# Minibinder mutants against a putative quinol monooxygenase from Hyphomicrobiales

Target sequence: VTQIHSASRRDHYRPVSGGAKMSSPTQPETYVITFHVFPDQVSRFRALLDPVLDAMRHEQTFVRSTLHVDPERRNVFQLHETWTDRENVLNVQLNRPYRAAWHENLDALLVEPRHVAIWTVARSD

Starting binder: SRRKRREIRRLLREIEEILKRYGSLSGEILERLEEIIKELKNSSPLSVIRKLEELVLSHVEHLDSDPKKRRRRRRQRREITEAFDRVKIDNFIT

Co-folded model of the target and the binder:
């Protein structure tokens, strides 16, 4: 289902059509994000992240998410989140008010910048 | 954060280069970009990125409406949005 009136401001003057080489995903994409959290900040990390995960699962373009923890390093997490629409993620989801506290505070919790990779879903069961 | 502010300044230089290549750079847009960048001292990096993107895309949309230059206008917009998207992916996706 295509939303006629997307919340993204770019929808009204972005791209008319054309030979853009960035693929319009016909498959959902999974963002794989690895967080290396200071050991004494794990509870705060979860307190800031969990409300974002709680809210985002209701978004129309959301498919699923899974938060993993390294069994040998309890301060290392990997989030797998799958969405149907990259433009929506970049231009609508990032700006959701429920993400604001997370964005403002995350960097202080991390030993190093988080790592992000984007994958096209080939199969999901 | 200090790293994210540095990335936004790098993004600004890239945007200015794109605008210059397409003949869209002016003193007026440069002044407006500098005004928004000053907000980095007191505003979240993501809010600054949003304002920059809105300003730049509005600027290029109001330029030439010549139908013969439609491909060039689409290419300019694509380069701009790709630059903003890269920063968002690298620094702000969850």

All structures and binding changes described here were predicted by computer, not measured in the lab.

Mutant 1. With Leu46Gln + Glu61Val, the binder was expected to bind less tightly than the starting design. Leu46, in binder helix 3, had rested against target Leu94 and His103, which the polar glutamine only grazed. The binder shifted, and its Lys4 lost a salt bridge to target Asp107. Position 61 made no lasting contact either way, so lost hydrophobic packing at 46 was the likelier, though unproven, cause.

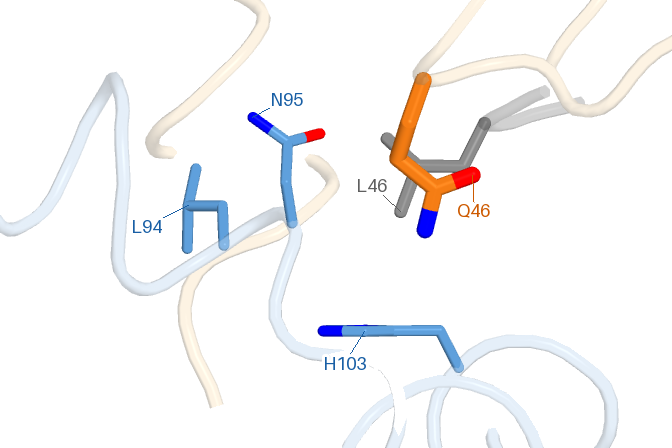
Leu46Gln near target Leu94, Asn95 and His103, with the old side chain gray, the new one orange and target residues blue. Each close-up shows one of several predicted models, with close polar atoms joined by dashes; the discussion ignores those that don't recur across predictions.

Mutant 2. As a result of Asn91Phe, predicted affinity was essentially neither gained nor lost. Binder Asn91, in helix 4, had only brushed target Arg114, and the ring likewise just brushed Arg114 and His103. The binder shifted, trading a hydrogen bond from its Ser1 to target Asp107 for one from its Ile93 backbone to target His103. The starting design was retained.

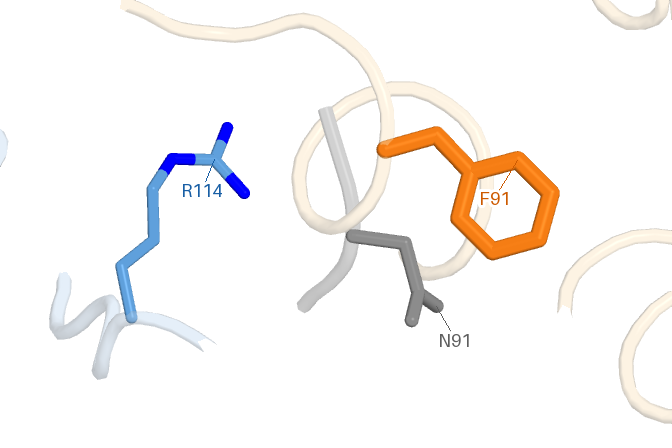
Asn91Phe beside target Arg114.

Mutant 3. All told, the Glu61Lys + Ile89Tyr mutant was predicted to bind far more weakly. Ile89, in binder helix 4, had nestled against target Leu90 and Ile118, while Glu61 had no stable partner. The mutant could not be placed reliably on the target. Tyrosine may have been too bulky for that hydrophobic patch, but the charge reversal at 61 was not tested alone.

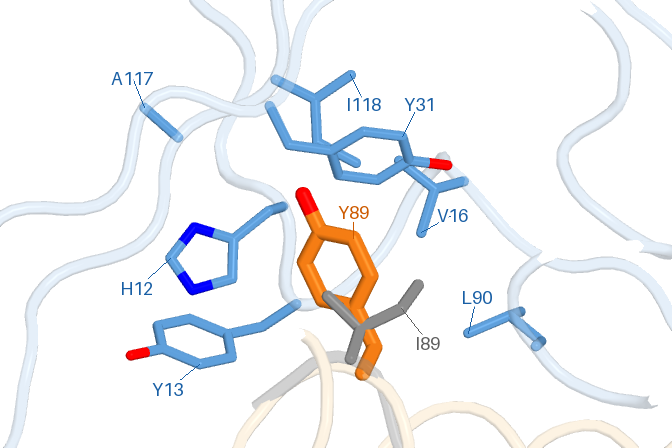
Ile89Tyr with target residues including Tyr31, Leu90 and Ile118.

Mutant 4. Against the best design so far, still the starting one, Thr94Ile roughly tied on predicted affinity and was not kept. The binder's terminal threonine had touched target Leu79 and Trp102 and hydrogen-bonded to Glu81 and Arg99, with backbone bonds to Trp102 and Arg114. In a shifted pose, isoleucine lay against target Val52, Arg99 and Trp102 without those bonds, suggesting that the hydroxyl was dispensable.

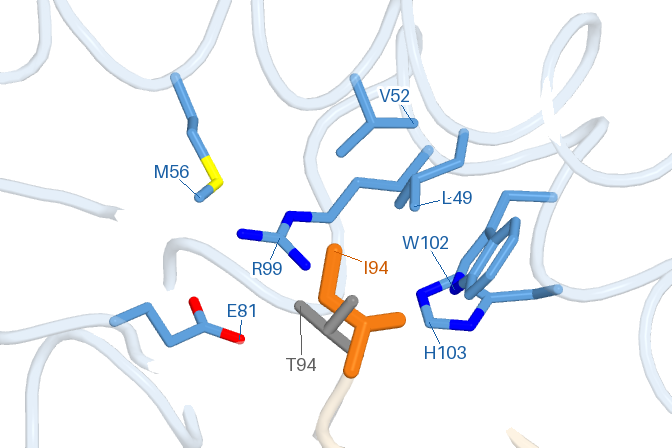
Thr94Ile with target residues including Val52, Glu81, Arg99 and Trp102.

Mutant 5. In the Val48Pro mutant, predicted recognition of the target was poorer. Neither residue made lasting contact with the target, but proline lacks a backbone NH and may have distorted binder helix 3. The pose moved, breaking hydrogen bonds from binder Arg50 to target Asn95 and from the binder's Thr94 backbone to target Arg114.

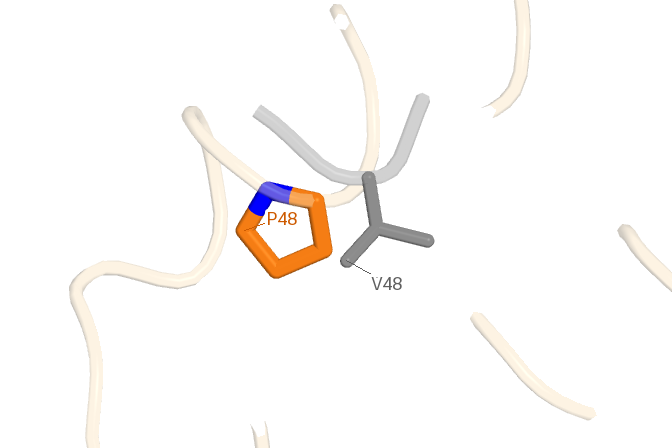
Val48Pro, with no target residue near enough to be drawn.

Mutant 6. With Phe92Gln, the binder was expected to bind much less tightly. Phe92, at the end of binder helix 4, had made only glancing contact with target Leu94, His103 and Arg114, yet the mutant had no dependable docked position. The ring apparently mattered more than those light contacts implied.

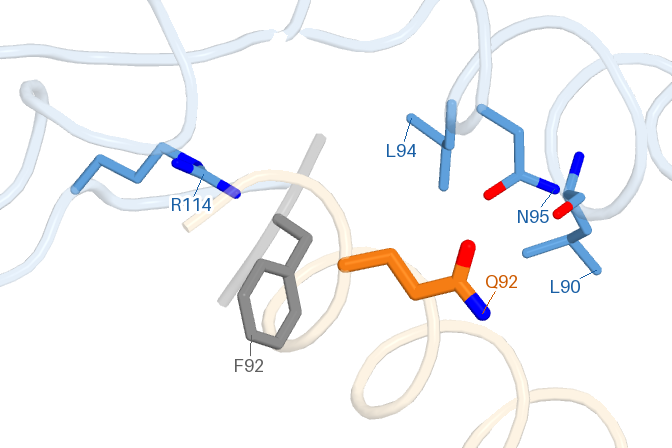
Phe92Gln near target Leu90, Leu94, Asn95 and Arg114.

Mutant 7. As a result of Glu54Ile, computed affinity hardly changed, and the mutation was not adopted. Glu54, in binder helix 3, had skimmed target Arg9, while isoleucine found no regular partner. The binder shifted and its Arg50 lost the hydrogen bond to target Asn95, at no evident cost.

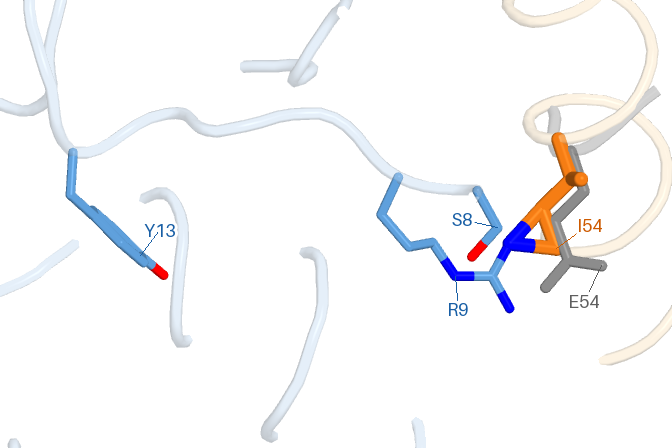
Glu54Ile near target Ser8, Arg9 and Tyr13.

Mutant 8. All told, the Phe92Leu mutant was predicted to bind far more weakly. Leucine replaced the ring that had lightly touched target Leu94, His103 and Arg114, and as with glutamine, the binder's placement became uncertain. Hydrophobicity alone seemed insufficient here, pointing to a need for a large, flat aromatic side chain.

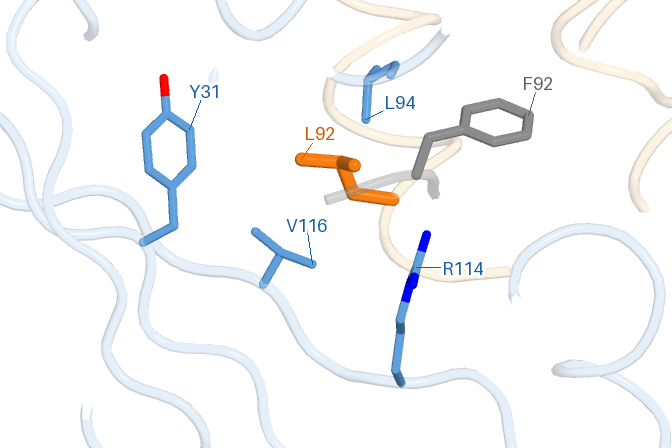
Phe92Leu near target Tyr31, Leu94, Arg114 and Val116.

Mutant 9. Against the best design so far, Arg50Asn + Phe92Trp won on predicted affinity and was carried forward. Where phenylalanine had only skimmed the surface, the larger tryptophan settled against target Leu94 and His103, with a backbone hydrogen bond to His103. Binder Asn50 kept arginine's hydrogen bond to target Asn95 and also contacted Arg10. In the shifted pose, binder Glu54 gained a salt bridge to target Arg10, while binder Thr94 lost its backbone bond to target Arg114. Fuller aromatic packing and less positive charge near Arg10 could both have helped, but neither mutation was tested alone.

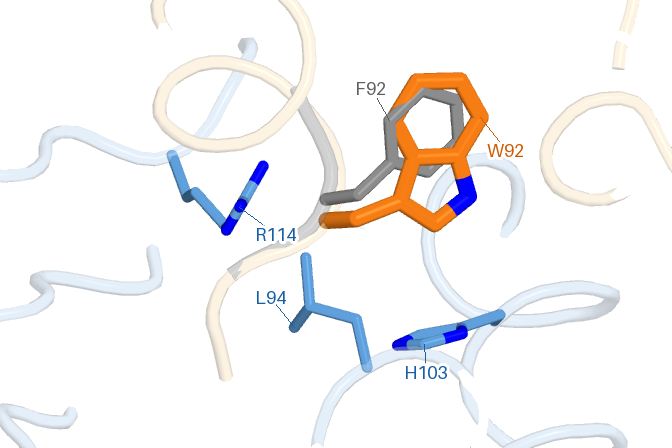
Phe92Trp with target Leu94, His103 and Arg114.

Mutant 10. In the Glu61Arg + Asp85Leu mutant, predicted recognition was far poorer than in mutant 9. Asp85, in binder helix 4, had formed a salt bridge with target Arg9 and touched Leu90. Leucine touched target Leu90 and Tyr13 but could not pair with a charge, and Arg61 lost glutamate's faint contact with target Ala7. The binder moved, and its Glu53 and Glu54 lost their salt bridges to target Arg9 and Arg10. Both mutations removed negative charge, which probably suited this basic target loop badly.

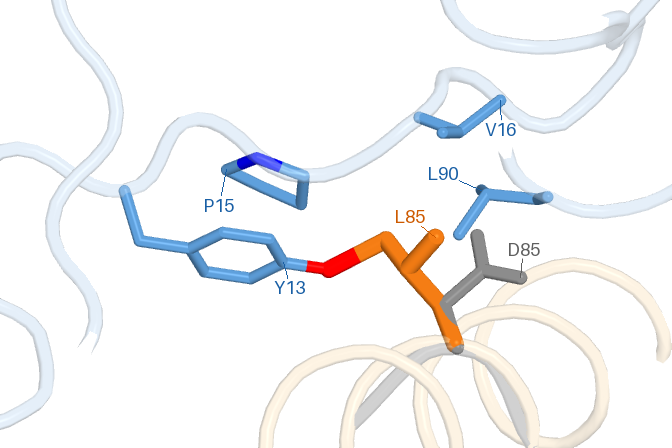
Asp85Leu near target Tyr13, Pro15, Val16 and Leu90, with the old binder laid onto the new pose.

Mutant 11. With Ile89Ala + Ile93Val, the binder was expected to bind much less tightly. Binder Ile89 had sat against target Leu90 and Ile118, with a backbone bond to Arg114, whereas alanine scarcely reached the surface. Ile93, in the binder's tail, had fitted against target Tyr31, Ile33 and Leu90; valine kept Tyr31 but exchanged the others for Leu94. Shrinking both side chains probably left the hydrophobic patch underfilled, though their separate shares were unknown.

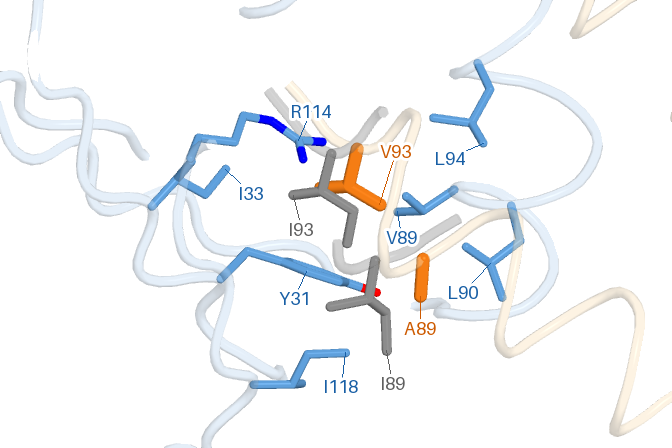
Ile89Ala + Ile93Val with target residues including Tyr31, Ile33, Leu90 and Ile118.

Mutant 12. As a result of Ile93Asp, a great deal of predicted affinity was lost. Aspartate left the site formed by target Tyr31, Ile33 and Leu90 for Trp102, His103 and Leu106, forming hydrogen bonds and a salt bridge to Arg114. Binder Trp92 moved against target Tyr31, and binder Asn50 and Glu54 let go of target Arg10. The new polar contacts apparently could not make up for the lost isoleucine packing.

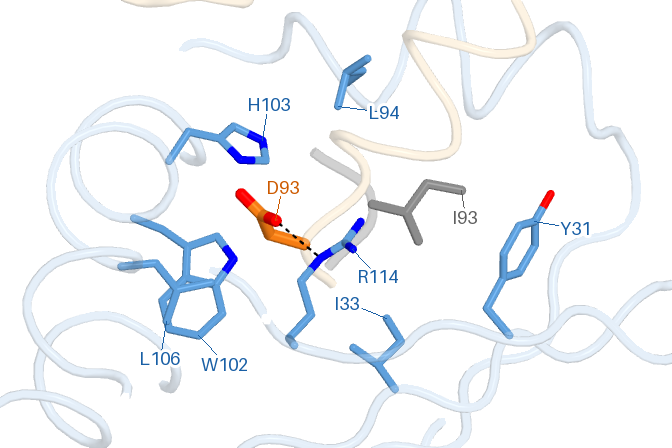
Ile93Asp with target residues including Tyr31, Ile33, Trp102, His103 and Arg114.

Mutant 13. All told, the Glu61Gly + Asn91Gln mutant was predicted to bind more weakly. Binder residue 91 lost its backbone hydrogen bond to target Arg114, and residue 61 its slight contact with target Ala7. The binder's tail gained contacts, but its Asn50 and Glu54 parted from target Arg10, and its Lys88 stopped hydrogen-bonding to the target's own Asn91. Glycine may have loosened helix 3, although the mutations were not separated.

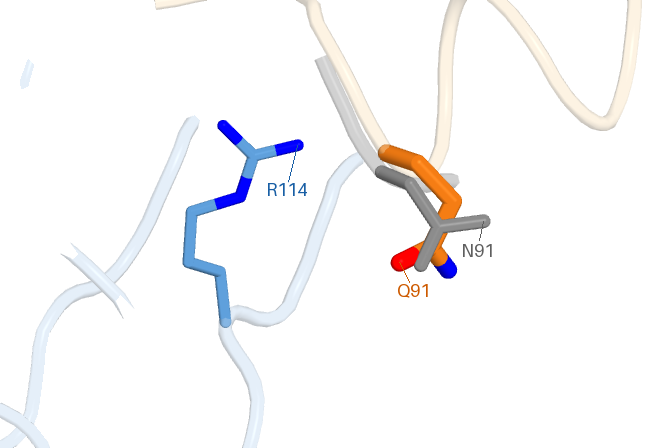
Asn91Gln beside target Arg114.

Mutant 14. Against the best design so far, Ile93Gln lost heavily on predicted affinity. Glutamine kept the contact with target Tyr31 and the backbone bond to Arg114, and added a hydrogen bond to Glu81, but gave up Ile33 and Leu90. The binder shifted and lost its hold on target Arg10. Even an uncharged polar side chain seemed ill suited to this hydrophobic site.

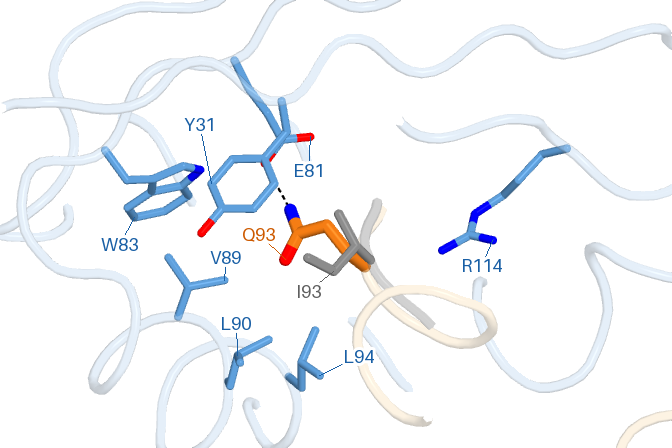
Ile93Gln with target residues including Tyr31, Glu81, Leu90 and Arg114.

Mutant 15. In the Thr94Gly mutant, predicted recognition was better, and it replaced mutant 9 as the best design so far. Threonine had leaned on target Leu79 and Trp102, whereas glycine hydrogen-bonded through its backbone to Arg99 and Trp102. Binder Ile93 gained contact with target Val116, though binder Trp92 lost its backbone bond to target His103. Threonine and isoleucine, both beta-branched, had fared alike here, so removing the side chain may have let the terminus settle more easily.

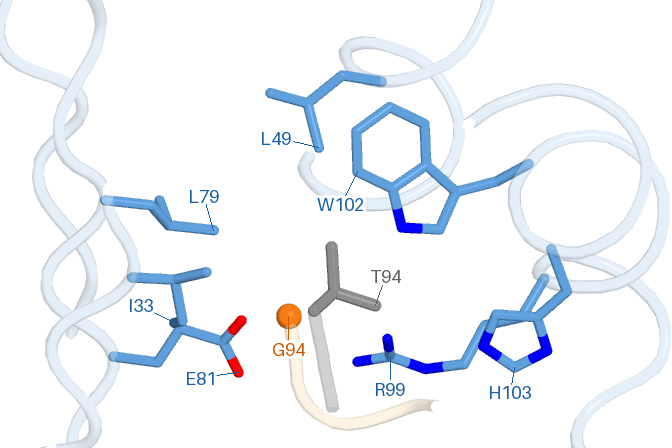
Thr94Gly with target residues including Leu79, Arg99 and Trp102.

Mutant 16. With Lys4Ile + Ile93Met, the binder was expected to bind less tightly than mutant 15. Lys4, in binder helix 1, had formed a salt bridge to target Asp107, which isoleucine merely brushed, and binder Ser1 lost its hydrogen bond to the same residue. Methionine kept target Tyr31 and Val116 but traded Ile33 and Leu90 for Val89. Either the missing charge or the altered fit could have been responsible.

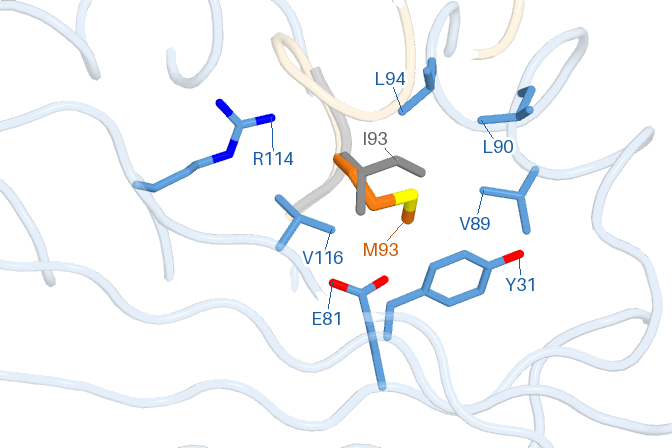
Ile93Met with target residues including Tyr31, Val89, Leu90 and Val116.

Mutant 17. As a result of Ile93Glu, predicted affinity fell sharply. Much like aspartate, glutamate abandoned target Tyr31, Ile33, Leu90 and Val116 for Trp102, His103 and Leu106. It formed a salt bridge to target Arg114 but lay near the like charge of Asp107. The binder shifted, losing its contacts from Asn50 and Glu54 to target Arg10. Again, the hydrophobic site seemed unable to accommodate a charge.

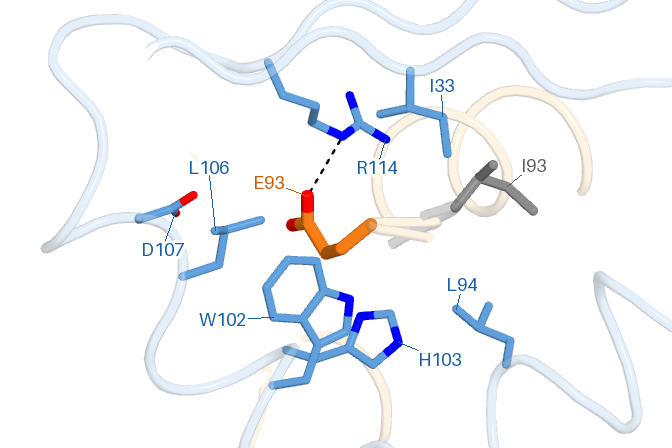
Ile93Glu with target residues including Ile33, Trp102, His103, Asp107 and Arg114.

The best design overall was mutant 15, carrying Arg50Asn + Phe92Trp + Thr94Gly. Its interface was modelled with confidence, and it was predicted to bind far better than the starting design.

Final binder: SRRKRREIRRLLREIEEILKRYGSLSGEILERLEEIIKELKNSSPLSVINKLEELVLSHVEHLDSDPKKRRRRRRQRREITEAFDRVKIDNWIG

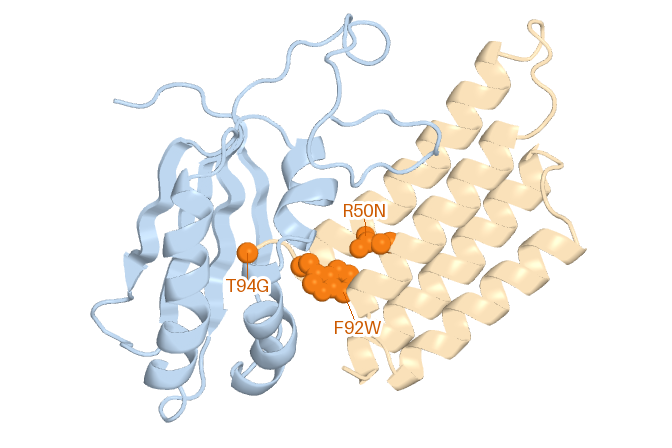
The whole final complex, with the target pale blue, the binder pale orange and side chains that differ from the start as orange spheres.

The predictions favored a hydrophobic anchor at the binder's C-terminal end. The clearest preferences were isoleucine at 93, against target Tyr31, Ile33, Leu90 and Val116, and a large aromatic at 92, against target Leu94 and His103. Glycine was preferred at 94, with its backbone bonded to target Arg99 and Trp102, while the backbone of binder residues 89, 90 and 93 held target Arg114. Paired mutations gave weaker support for Ile89 against target Leu90 and Ile118, and for Leu46 against target Leu94.

Around this anchor, the models favored complementary charges, again largely on the evidence of paired mutations. Binder Glu53, Glu54 and Asp85 met target Arg9 and Arg10, with neutral Asn50 alongside, and binder Arg3 and Lys4 met target Asp107. The predictions argued against polar or acidic residues at 93, leucine or glutamine at 92, shrinking 89 and 93 together, proline at 48 in helix 3, and making the surface near the target's arginine-rich loop more positive.